# Substitutions in a minibinder against an ArsR family regulator

The target was a DNA-binding transcriptional regulator of the ArsR family.

Target sequence: MNAHTPHEHSTNSEKVFNSMPDSKTIEGVSDALSHLGDPTRLKIFWLLCHCEECVINIASLMEMSSPAISHHLRILKNSNLIESKRIGKEMFYKAADTDIVNFLHKAIEEIAKINCPD

Starting binder sequence: PGYTFEDLFYAFQQVFAADDIEEARELLEEFEEIKRDLEERGIGEEGEEEILFYLLVLGEVFPEFRPPDMSAEEHEAAYREFMRRQ

Backbone model:
């Protein structure tokens, strides 16, 4: 370990910093987190962590119009936080089955101090 | 053939879910057909505003579909106003 910073402490911060994911990866994580910083999208994301739903039902639950819900779903989908599938003429959405989504869901639950309903 | 606003929503959803602009253009034809049918039957100001909202959402996803006489700033302002009213 030959980390060099202006202040010499018993830390390895230069080594840790050099192991950081590249800038494109950091920007991707930052974008995903910023999209969940919107209360409306956070509610939608949380809902979709617990169930699979169509636009019409989400719109009814959120008391919003279908175009407005579609807007939020596009942002979440483009951030890879949710996925969609077609069943007949309906589009259904659910939280993506990825490690990052599972961690985000748990973090939201801990911050809000709400147990995951079942 | 008496299309409904529910038909309009499902056509919108097909365009909205398109994978690329070429697919979206093909699907847009059905949306436009339903839109024209509704407009020809006299849908009132409320119906015209609902159609405009769908068009604004599509123009956010596919800028190529924005009206050619509307600037990007004008489109974004109209879109934000509609979203604010939600």
């Amino acid at each position: 370990m030959n980390a060099h910073t202006p202040h010499e402490h018993s830390t390895n911060s230069e080594k840790v910093f050099n192991s950081m994911p590249d800038s494109k990866t950091i920007e991707g994580v930052s974008d995903a987190l910023s999209h969940l910083g919107d209360p409306t999208r956070l509610k939608i994301f949380w809902l979709l962590c617990h169930c699979e739903e169509c636009v019409i039902n989400i719109a009814s639950l959120m008391e919003m119009s279908s175009p407005a819900i579609s807007h939020h779903l596009r942002i979440l989908k483009n951030s890879n936080l949710i996925e969609s599938k077609r069943i007949g003429k309906e589009m259904f959405y659910k939280a993506a089955d990825t490690d990052i989504v599972n961690f985000l869901h748990k973090a939201i639950e801990e911050i809000a101090k709400i147990n995951c309903p079942d | 053939p008496g299309y409904t606003f529910e038909d309009l929503f499902y056509a919108f959803q097909q365009v909205f879910a398109a994978d690329d602009i070429e697919e979206a253009r093909e699907l847009l034809e059905e949306f436009e057909e339903i839109k024209r049918d509704l407009e020809e039957r006299g849908i009132g100001e409320e119906g015209e505003e609902e159609i405009l909202f769908y068009l604004l959402v599509l123009g956010e996803v596919f800028p190529e579909f924005r009206p050619p006489d509307m600037s990007a700033e004008e489109h974004e302002a109209a879109y934000r106003e509609f979203m604010r009213r939600q």

All structures and outcomes below were computed with a structural model, so they are plausible predictions that no experiment has checked.

## Step 1: F9W+F12V+Q13H+F16S

Predicted affinity decreased with F9W+F12V+Q13H+F16S, and the starting design remained the baseline. In the binder's first helix, F9 had rested against target V55, I56 and S66, F12 against S70, Q13 against M91, and F16 against S70 and R74. The variant could not be placed reliably on the target. Changing so much of one helical face may have spoiled its fit, but no substitution could be singled out.

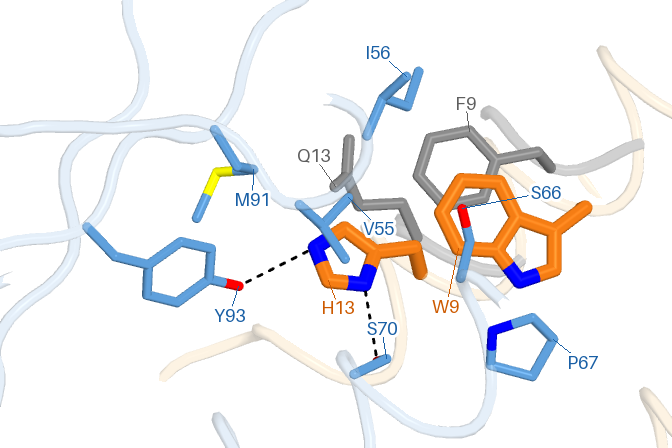
Q13H and F9W near target V55, I56, S66 and M91, with old side chains in gray, new ones in orange and target residues in blue. Throughout, dashed lines are the polar contacts of just the one model drawn; the text counts only contacts that most of the models share.

## Step 2: Y10L+Q13I+M83R

Y10L+Q13I+M83R was predicted to be very harmful. Binder Y10 had lain against target K89 and E90 and hydrogen-bonded to E90, while binder M83, in helix 4, had met target A68, H71 and H72. Leucine lacks tyrosine's hydroxyl, isoleucine removed the polar group near target M91, and arginine put a charge where a nonpolar chain had been. Any of these might have mattered, but the model gave no dependable arrangement to inspect.

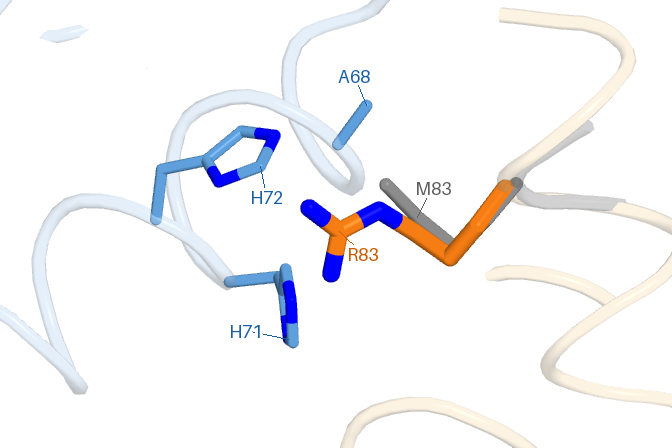
M83R, overlaid on the baseline's pose, beside target A68, H71 and H72.

## Step 3: F9H+Y10G+Q86K

With F9H+Y10G+Q86K, predicted affinity decreased sharply. The binder's terminal Q86 had touched target A68 and hydrogen-bonded to both the side chain and backbone of S65. Its amide can donate and accept hydrogen bonds, whereas lysine's amine only donates. Histidine made position 9 more polar, and glycine removed the ring at 10 and may have loosened the helix. These explanations remained tentative because the variant's placement was uncertain.

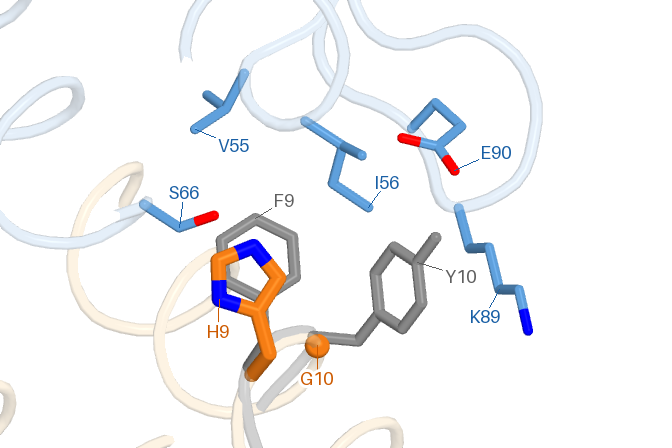
F9H and Y10G, superimposed on the baseline's pose, with target V55, I56, S66, K89 and E90.

## Step 4: F9M

The single substitution F9M was predicted to be deleterious. A flexible chain replaced the ring that had met target V55, I56 and S66, and the model no longer settled on a binding mode. In this background, hydrophobic character alone was apparently not enough to stand in for phenylalanine.

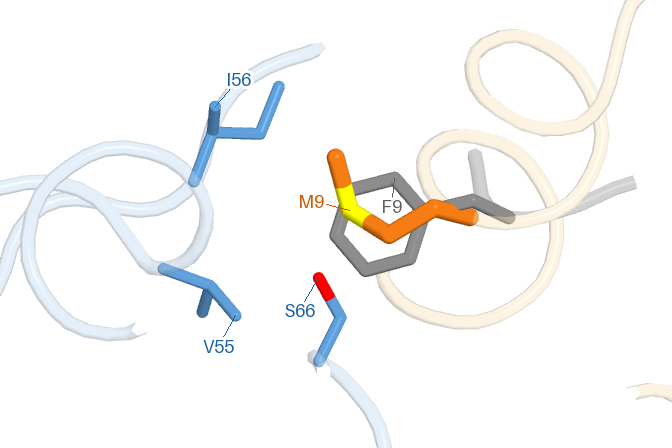
F9M beside target V55, I56 and S66.

## Step 5: Q13E+F53K+Y79F

Predicted affinity increased greatly with Q13E+F53K+Y79F, which became the baseline. Binder E13 lay against target M91, as glutamine had. In helix 3, F53 had covered target P67 and A68, whereas K53 only grazed S65 and P67. In helix 4, F79 stayed against target H71 but lost the tyrosine's hydrogen bond, which therefore seemed dispensable. Elsewhere, binder F12, F82 and Q86 gained contact with target P67, A68 and M64, respectively. This step alone could not show which substitution helped.

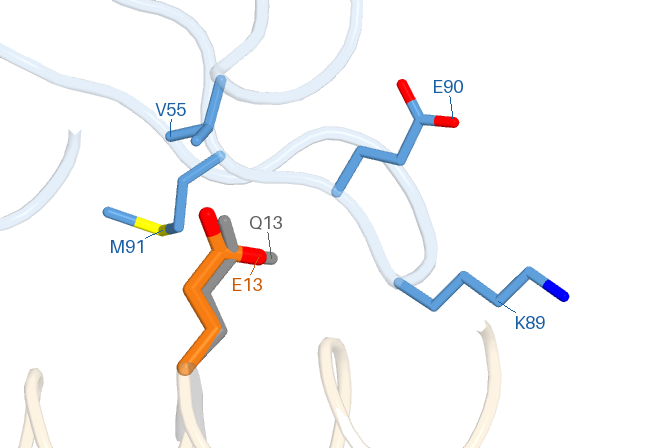
Q13E with target V55, K89, E90 and M91.

## Step 6: K53F

The reversion K53F was predicted to be beneficial and was carried forward. The restored ring again covered target P67 and A68, although binder F12 and F82 lost their new contacts there. These small nonpolar residues probably suited phenylalanine better than a charged lysine. The baseline now differed from the start only by Q13E+Y79F, so the previous gain traced to one or both of those substitutions.

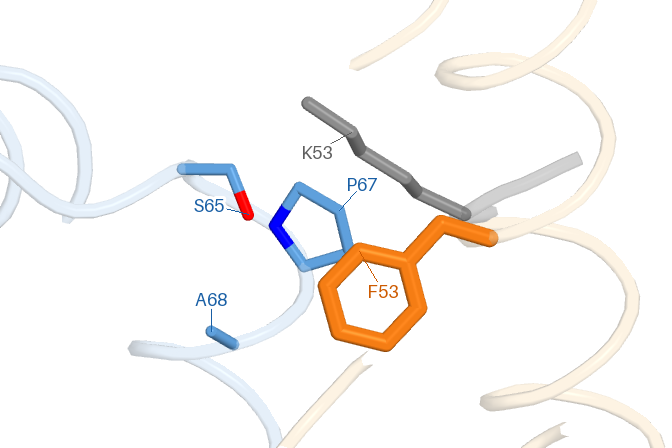
K53F next to target S65, P67 and A68.

## Step 7: E13I+Y54L+M83Q+Q86I

E13I+Y54L+M83Q+Q86I brought a large decrease in predicted affinity. In the baseline, binder E13 had touched target M91, Y54 had leaned on P67, and M83 had sat by A68 and H72. Isoleucine at 86 could not reproduce glutamine's side-chain hydrogen bonding to target S65. That was one possible cause, but no trustworthy complex emerged to clarify it.

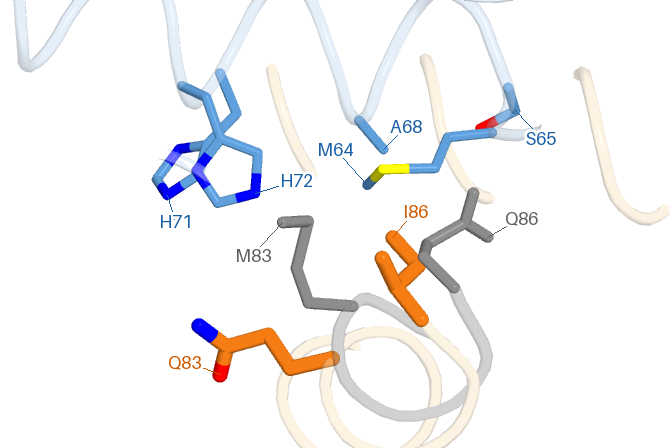
Q86I and M83Q, laid over the baseline's pose, with target M64, S65, A68, H71 and H72.

## Step 8: F9L+E13F+F16Y+F53S

The combination F9L+E13F+F16Y+F53S was predicted to be harmful. Binder L9 reached only target I56, while F13 left M91 and occupied the V55, I56 and S66 patch formerly covered by F9. Binder Y16 added contact with target H71, and Q14 gained hydrogen bonds to target R86 and the K89 backbone. The small S53, however, scarcely reached target P67. Losing that ring may have outweighed the additions, in keeping with step 6.

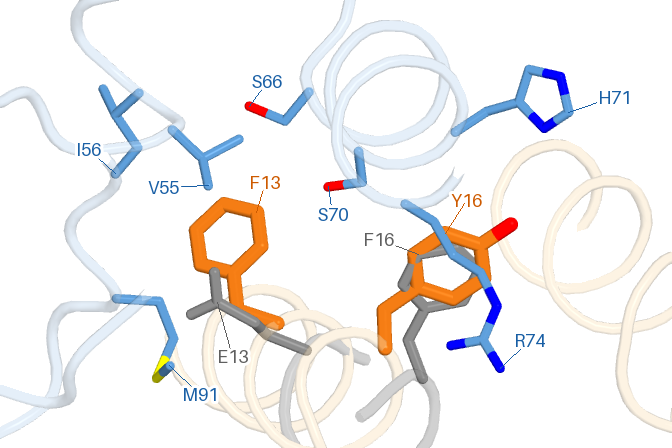
F16Y and E13F among target V55, I56, S66, S70, H71 and R74.

## Step 9: F9D+E13Q+Q14A+F16V

F9D+E13Q+Q14A+F16V was predicted to be helpful and became the baseline. Binder D9 exchanged the ring's nonpolar contacts for a hydrogen bond to target S66, and the restored Q13 met V55 as well as M91. Binder A14, like the glutamine before it, hardly engaged the target. V16 preserved the contacts with target S70 and R74, including a backbone hydrogen bond to R74.

The binder also shifted. Its D7 formed a salt bridge with target K89, its F12 reached P67, and its A17 backbone hydrogen-bonded to K77. In exchange, binder E6 and F53 drew away from target I56 and P67, and Y10 lost its hydrogen bond to E90. Smaller side chains on helix 1 may have allowed this new seating, though the credit belonged to the whole set.

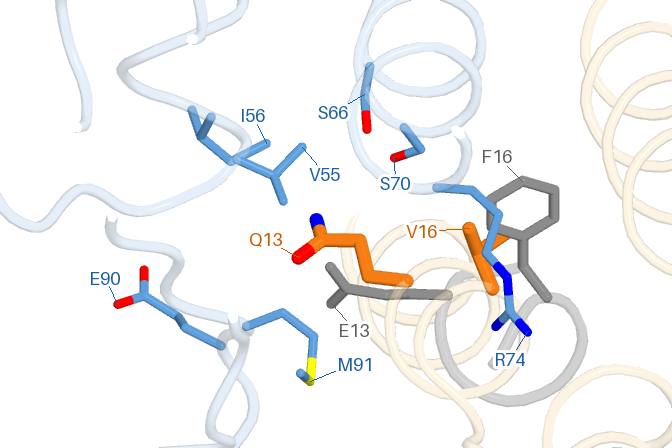
E13Q and F16V with target V55, S70, R74 and M91.

## Step 10: V16N+V57Y+V61Y+M83L

Predicted affinity decreased steeply with V16N+V57Y+V61Y+M83L. Binder N16 hydrogen-bonded to target R74 but gave up valine's packing against S70 and R74. In helix 3, Y57 and Y61 retained the valines' contacts and added hydrogen bonds to target R74 and H71, respectively. Binder L83 met target H71 instead of A68 and H72, and A17 lost its bond to K77. The new hydrogen bonds apparently did not compensate for disturbed packing, perhaps because the tyrosines crowded this region.

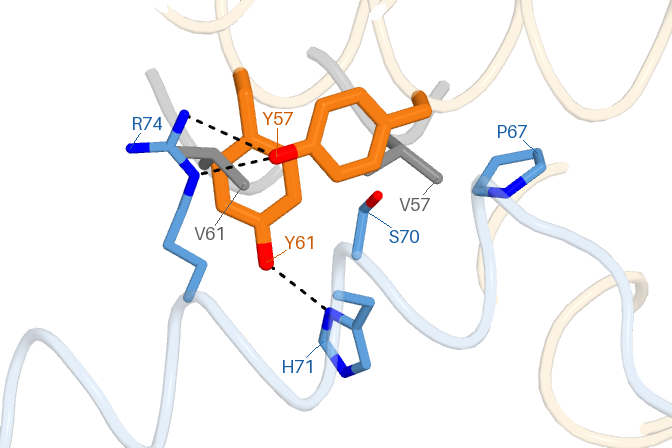
V57Y and V61Y facing target P67, S70, H71 and R74.

## Step 11: A17E+V57D+F62W+F79H

A17E+V57D+F62W+F79H was predicted to be strongly deleterious. Binder E17 and D57 formed salt bridges with target K77 and R74, but these replaced A17's backbone bond to K77 and V57's contacts with P67 and H71. Binder H79 stayed against target H71, and W62, in a loop, found no lasting partner. The bridge between binder D7 and target K89 also disappeared. Charged groups pay a price for shedding water, which the new pairings may not have repaid.

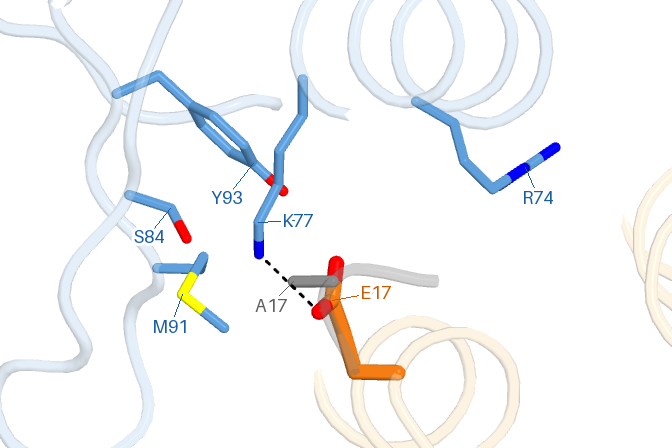
A17E near target R74, K77 and M91.

## Step 12: D9L+Y10F+Q13M+V16I

D9L+Y10F+Q13M+V16I decreased predicted affinity. On this more hydrophobic helix 1, L9 and F10 both reached target I56, while M13 and I16 kept their predecessors' partners. The hydrogen bond from binder D9 to target S66 and the bridge from D7 to K89 were lost, and binder F53 replaced F82 against target P67 and A68. The polar links may have been worth more than the added nonpolar contact.

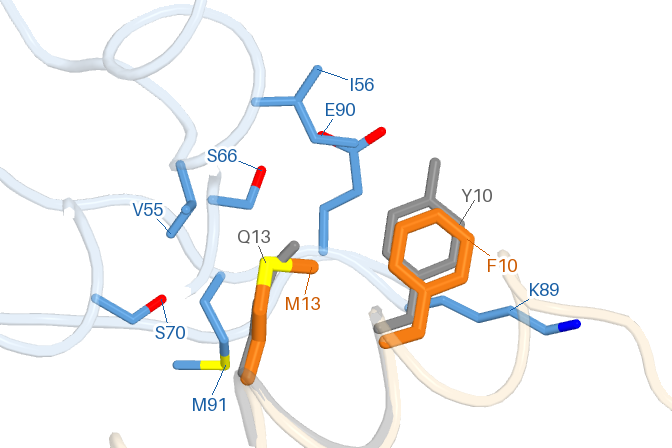
Q13M and Y10F with target V55, I56, K89, E90 and M91.

## Step 13: M83L

On its own, M83L was predicted to be neutral, and the baseline kept methionine. Leucine held on to target A68 and touched H71 in place of H72, suggesting that either nonpolar chain could serve here. The loss in step 10 thus probably arose from the other substitutions.

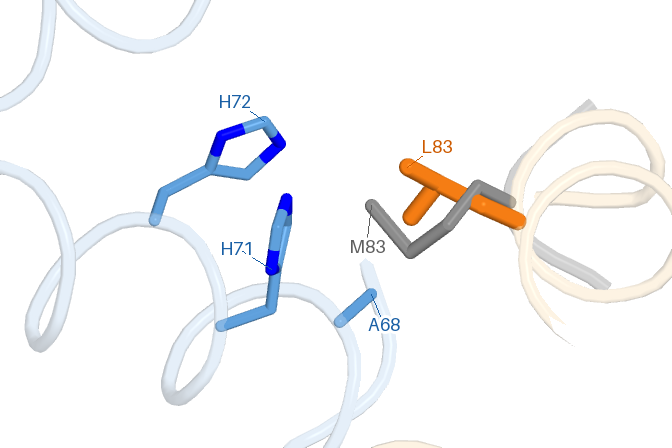
M83L beside target A68, H71 and H72.

## Step 14: A18I+E30S+F79V

A large decrease in predicted affinity followed A18I+E30S+F79V. In the loop after helix 1, I18 lost alanine's backbone hydrogen bond to target R74, and nearby V16 no longer packed against S70 and R74. Position 30, in helix 2, went from brushing target R86 to having no consistent contact. Binder V79 hardly reached target H71, probably being too short to replace the ring. New contacts from binder F53 and E60 did not offset these changes.

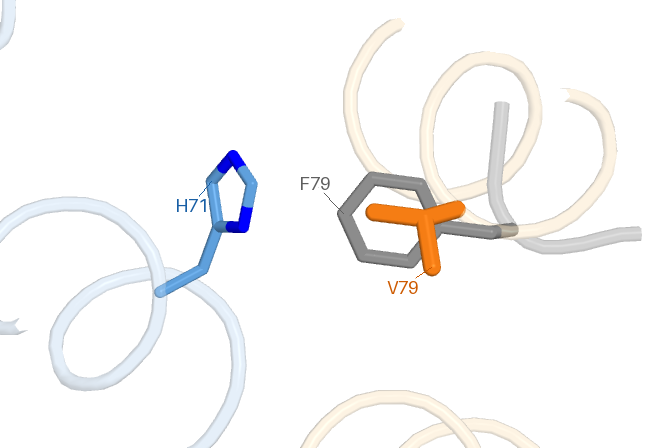
F79V opposite target H71.

## Step 15: F53L+F79V+F82R

F53L+F79V+F82R was predicted to be harmful. Binder L53 sat more fully against target P67, but in helix 4, V79 lost contact with H71 and R82 left P67 and A68. Binder E60 and M83 engaged target H71 instead. Removing the helix 4 rings was a plausible cause, although neither change was tested alone.

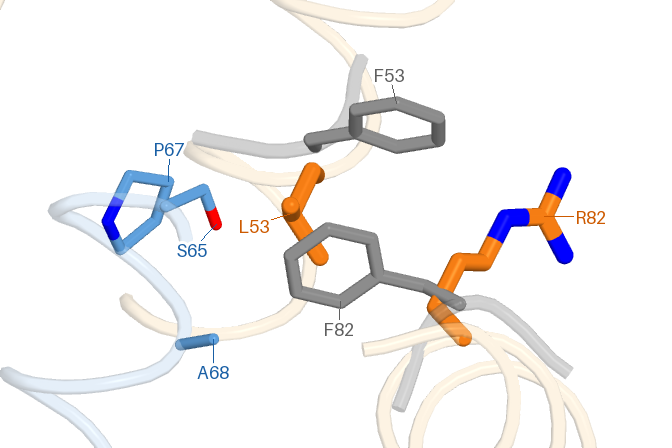
F82R and F53L around target S65, P67 and A68.

## Step 16: D9I+Y10Q+Q13R+V61Q

For D9I+Y10Q+Q13R+V61Q, predicted affinity decreased greatly. The substitutions removed the binder's hydrogen-bonding group at target S66 and its ring against K89 and E90. They also put a long, charged chain where glutamine had met target V55 and M91, and an amide where valine had met R74. The model could not position this variant with confidence, leaving the cause unresolved.

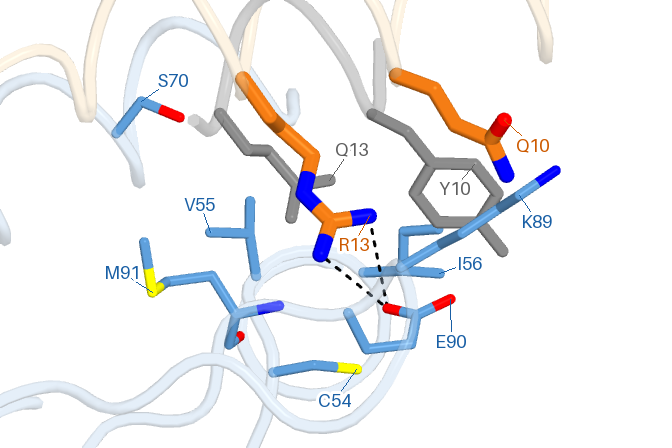
Q13R and Y10Q near target V55, K89, E90 and M91.

## Step 17: Q13D+V16F+V57F

Q13D+V16F+V57F was predicted to be highly deleterious. Binder D13 left target M91 and hydrogen-bonded to S70 and Y93, while F16 extended to H71 and F57 to A68. Meanwhile, binder F79 and F82 lost contact with target H71 and P67, and A18 lost its backbone bond to R74. Earlier baselines had accommodated F16, so the trouble may have been the combined bulk at 16 and 57 displacing helix 4.

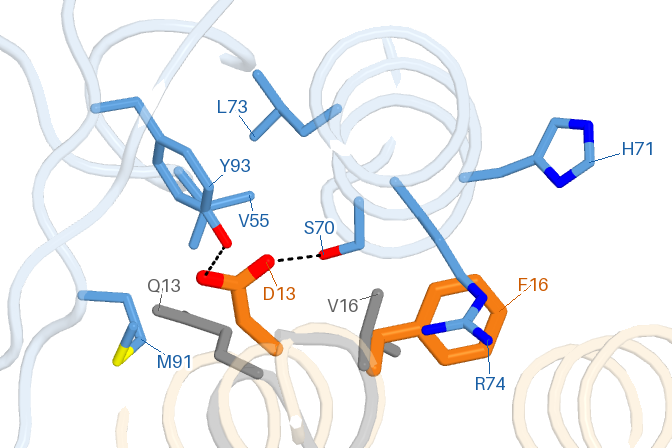
Q13D and V16F with target V55, S70, H71, R74 and Y93.

## What the predictions favored

The best design came from step 9. It differed from the start by F9D+Q14A+F16V+Y79F and had much higher predicted affinity.

Final binder sequence: PGYTFEDLDYAFQAVVAADDIEEARELLEEFEEIKRDLEERGIGEEGEEEILFYLLVLGEVFPEFRPPDMSAEEHEAAFREFMRRQ

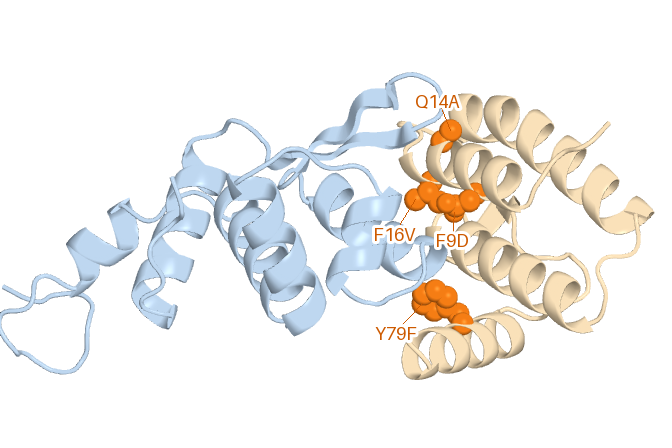
The final complex, with the target in pale blue, the binder in pale orange and side chains that differ from the start as orange spheres.

The predictions favored nonpolar coverage of the target helix from P67 to R74. Binder F12, Y54, F79 and F82 supplied rings, while valines at 16, 57 and 61 supplied compact packing. Methionine and leucine served about equally at 83, and phenylalanine was preferred to lysine at 53, though it later lay at the edge of the interface.

Around this core, the favored design used polar links: binder D7 to target K89, D9 to S66, D19 to K77, Q86 to S65, and the backbones of A17 and A18 to K77 and R74. Binder Y10 rested on target K89 and E90, and position 13 met M91 with glutamine or glutamate in every baseline.

The predictions disfavored variants that put large rings or a charge at 57, removed the rings at 79 or 82, replaced Q86, or made helix 1 broadly more hydrophobic. Most of that evidence came from combined substitutions, so it was weaker for any single position. Added hydrogen bonds and salt bridges repeatedly failed to raise predicted affinity when existing packing was lost alongside them.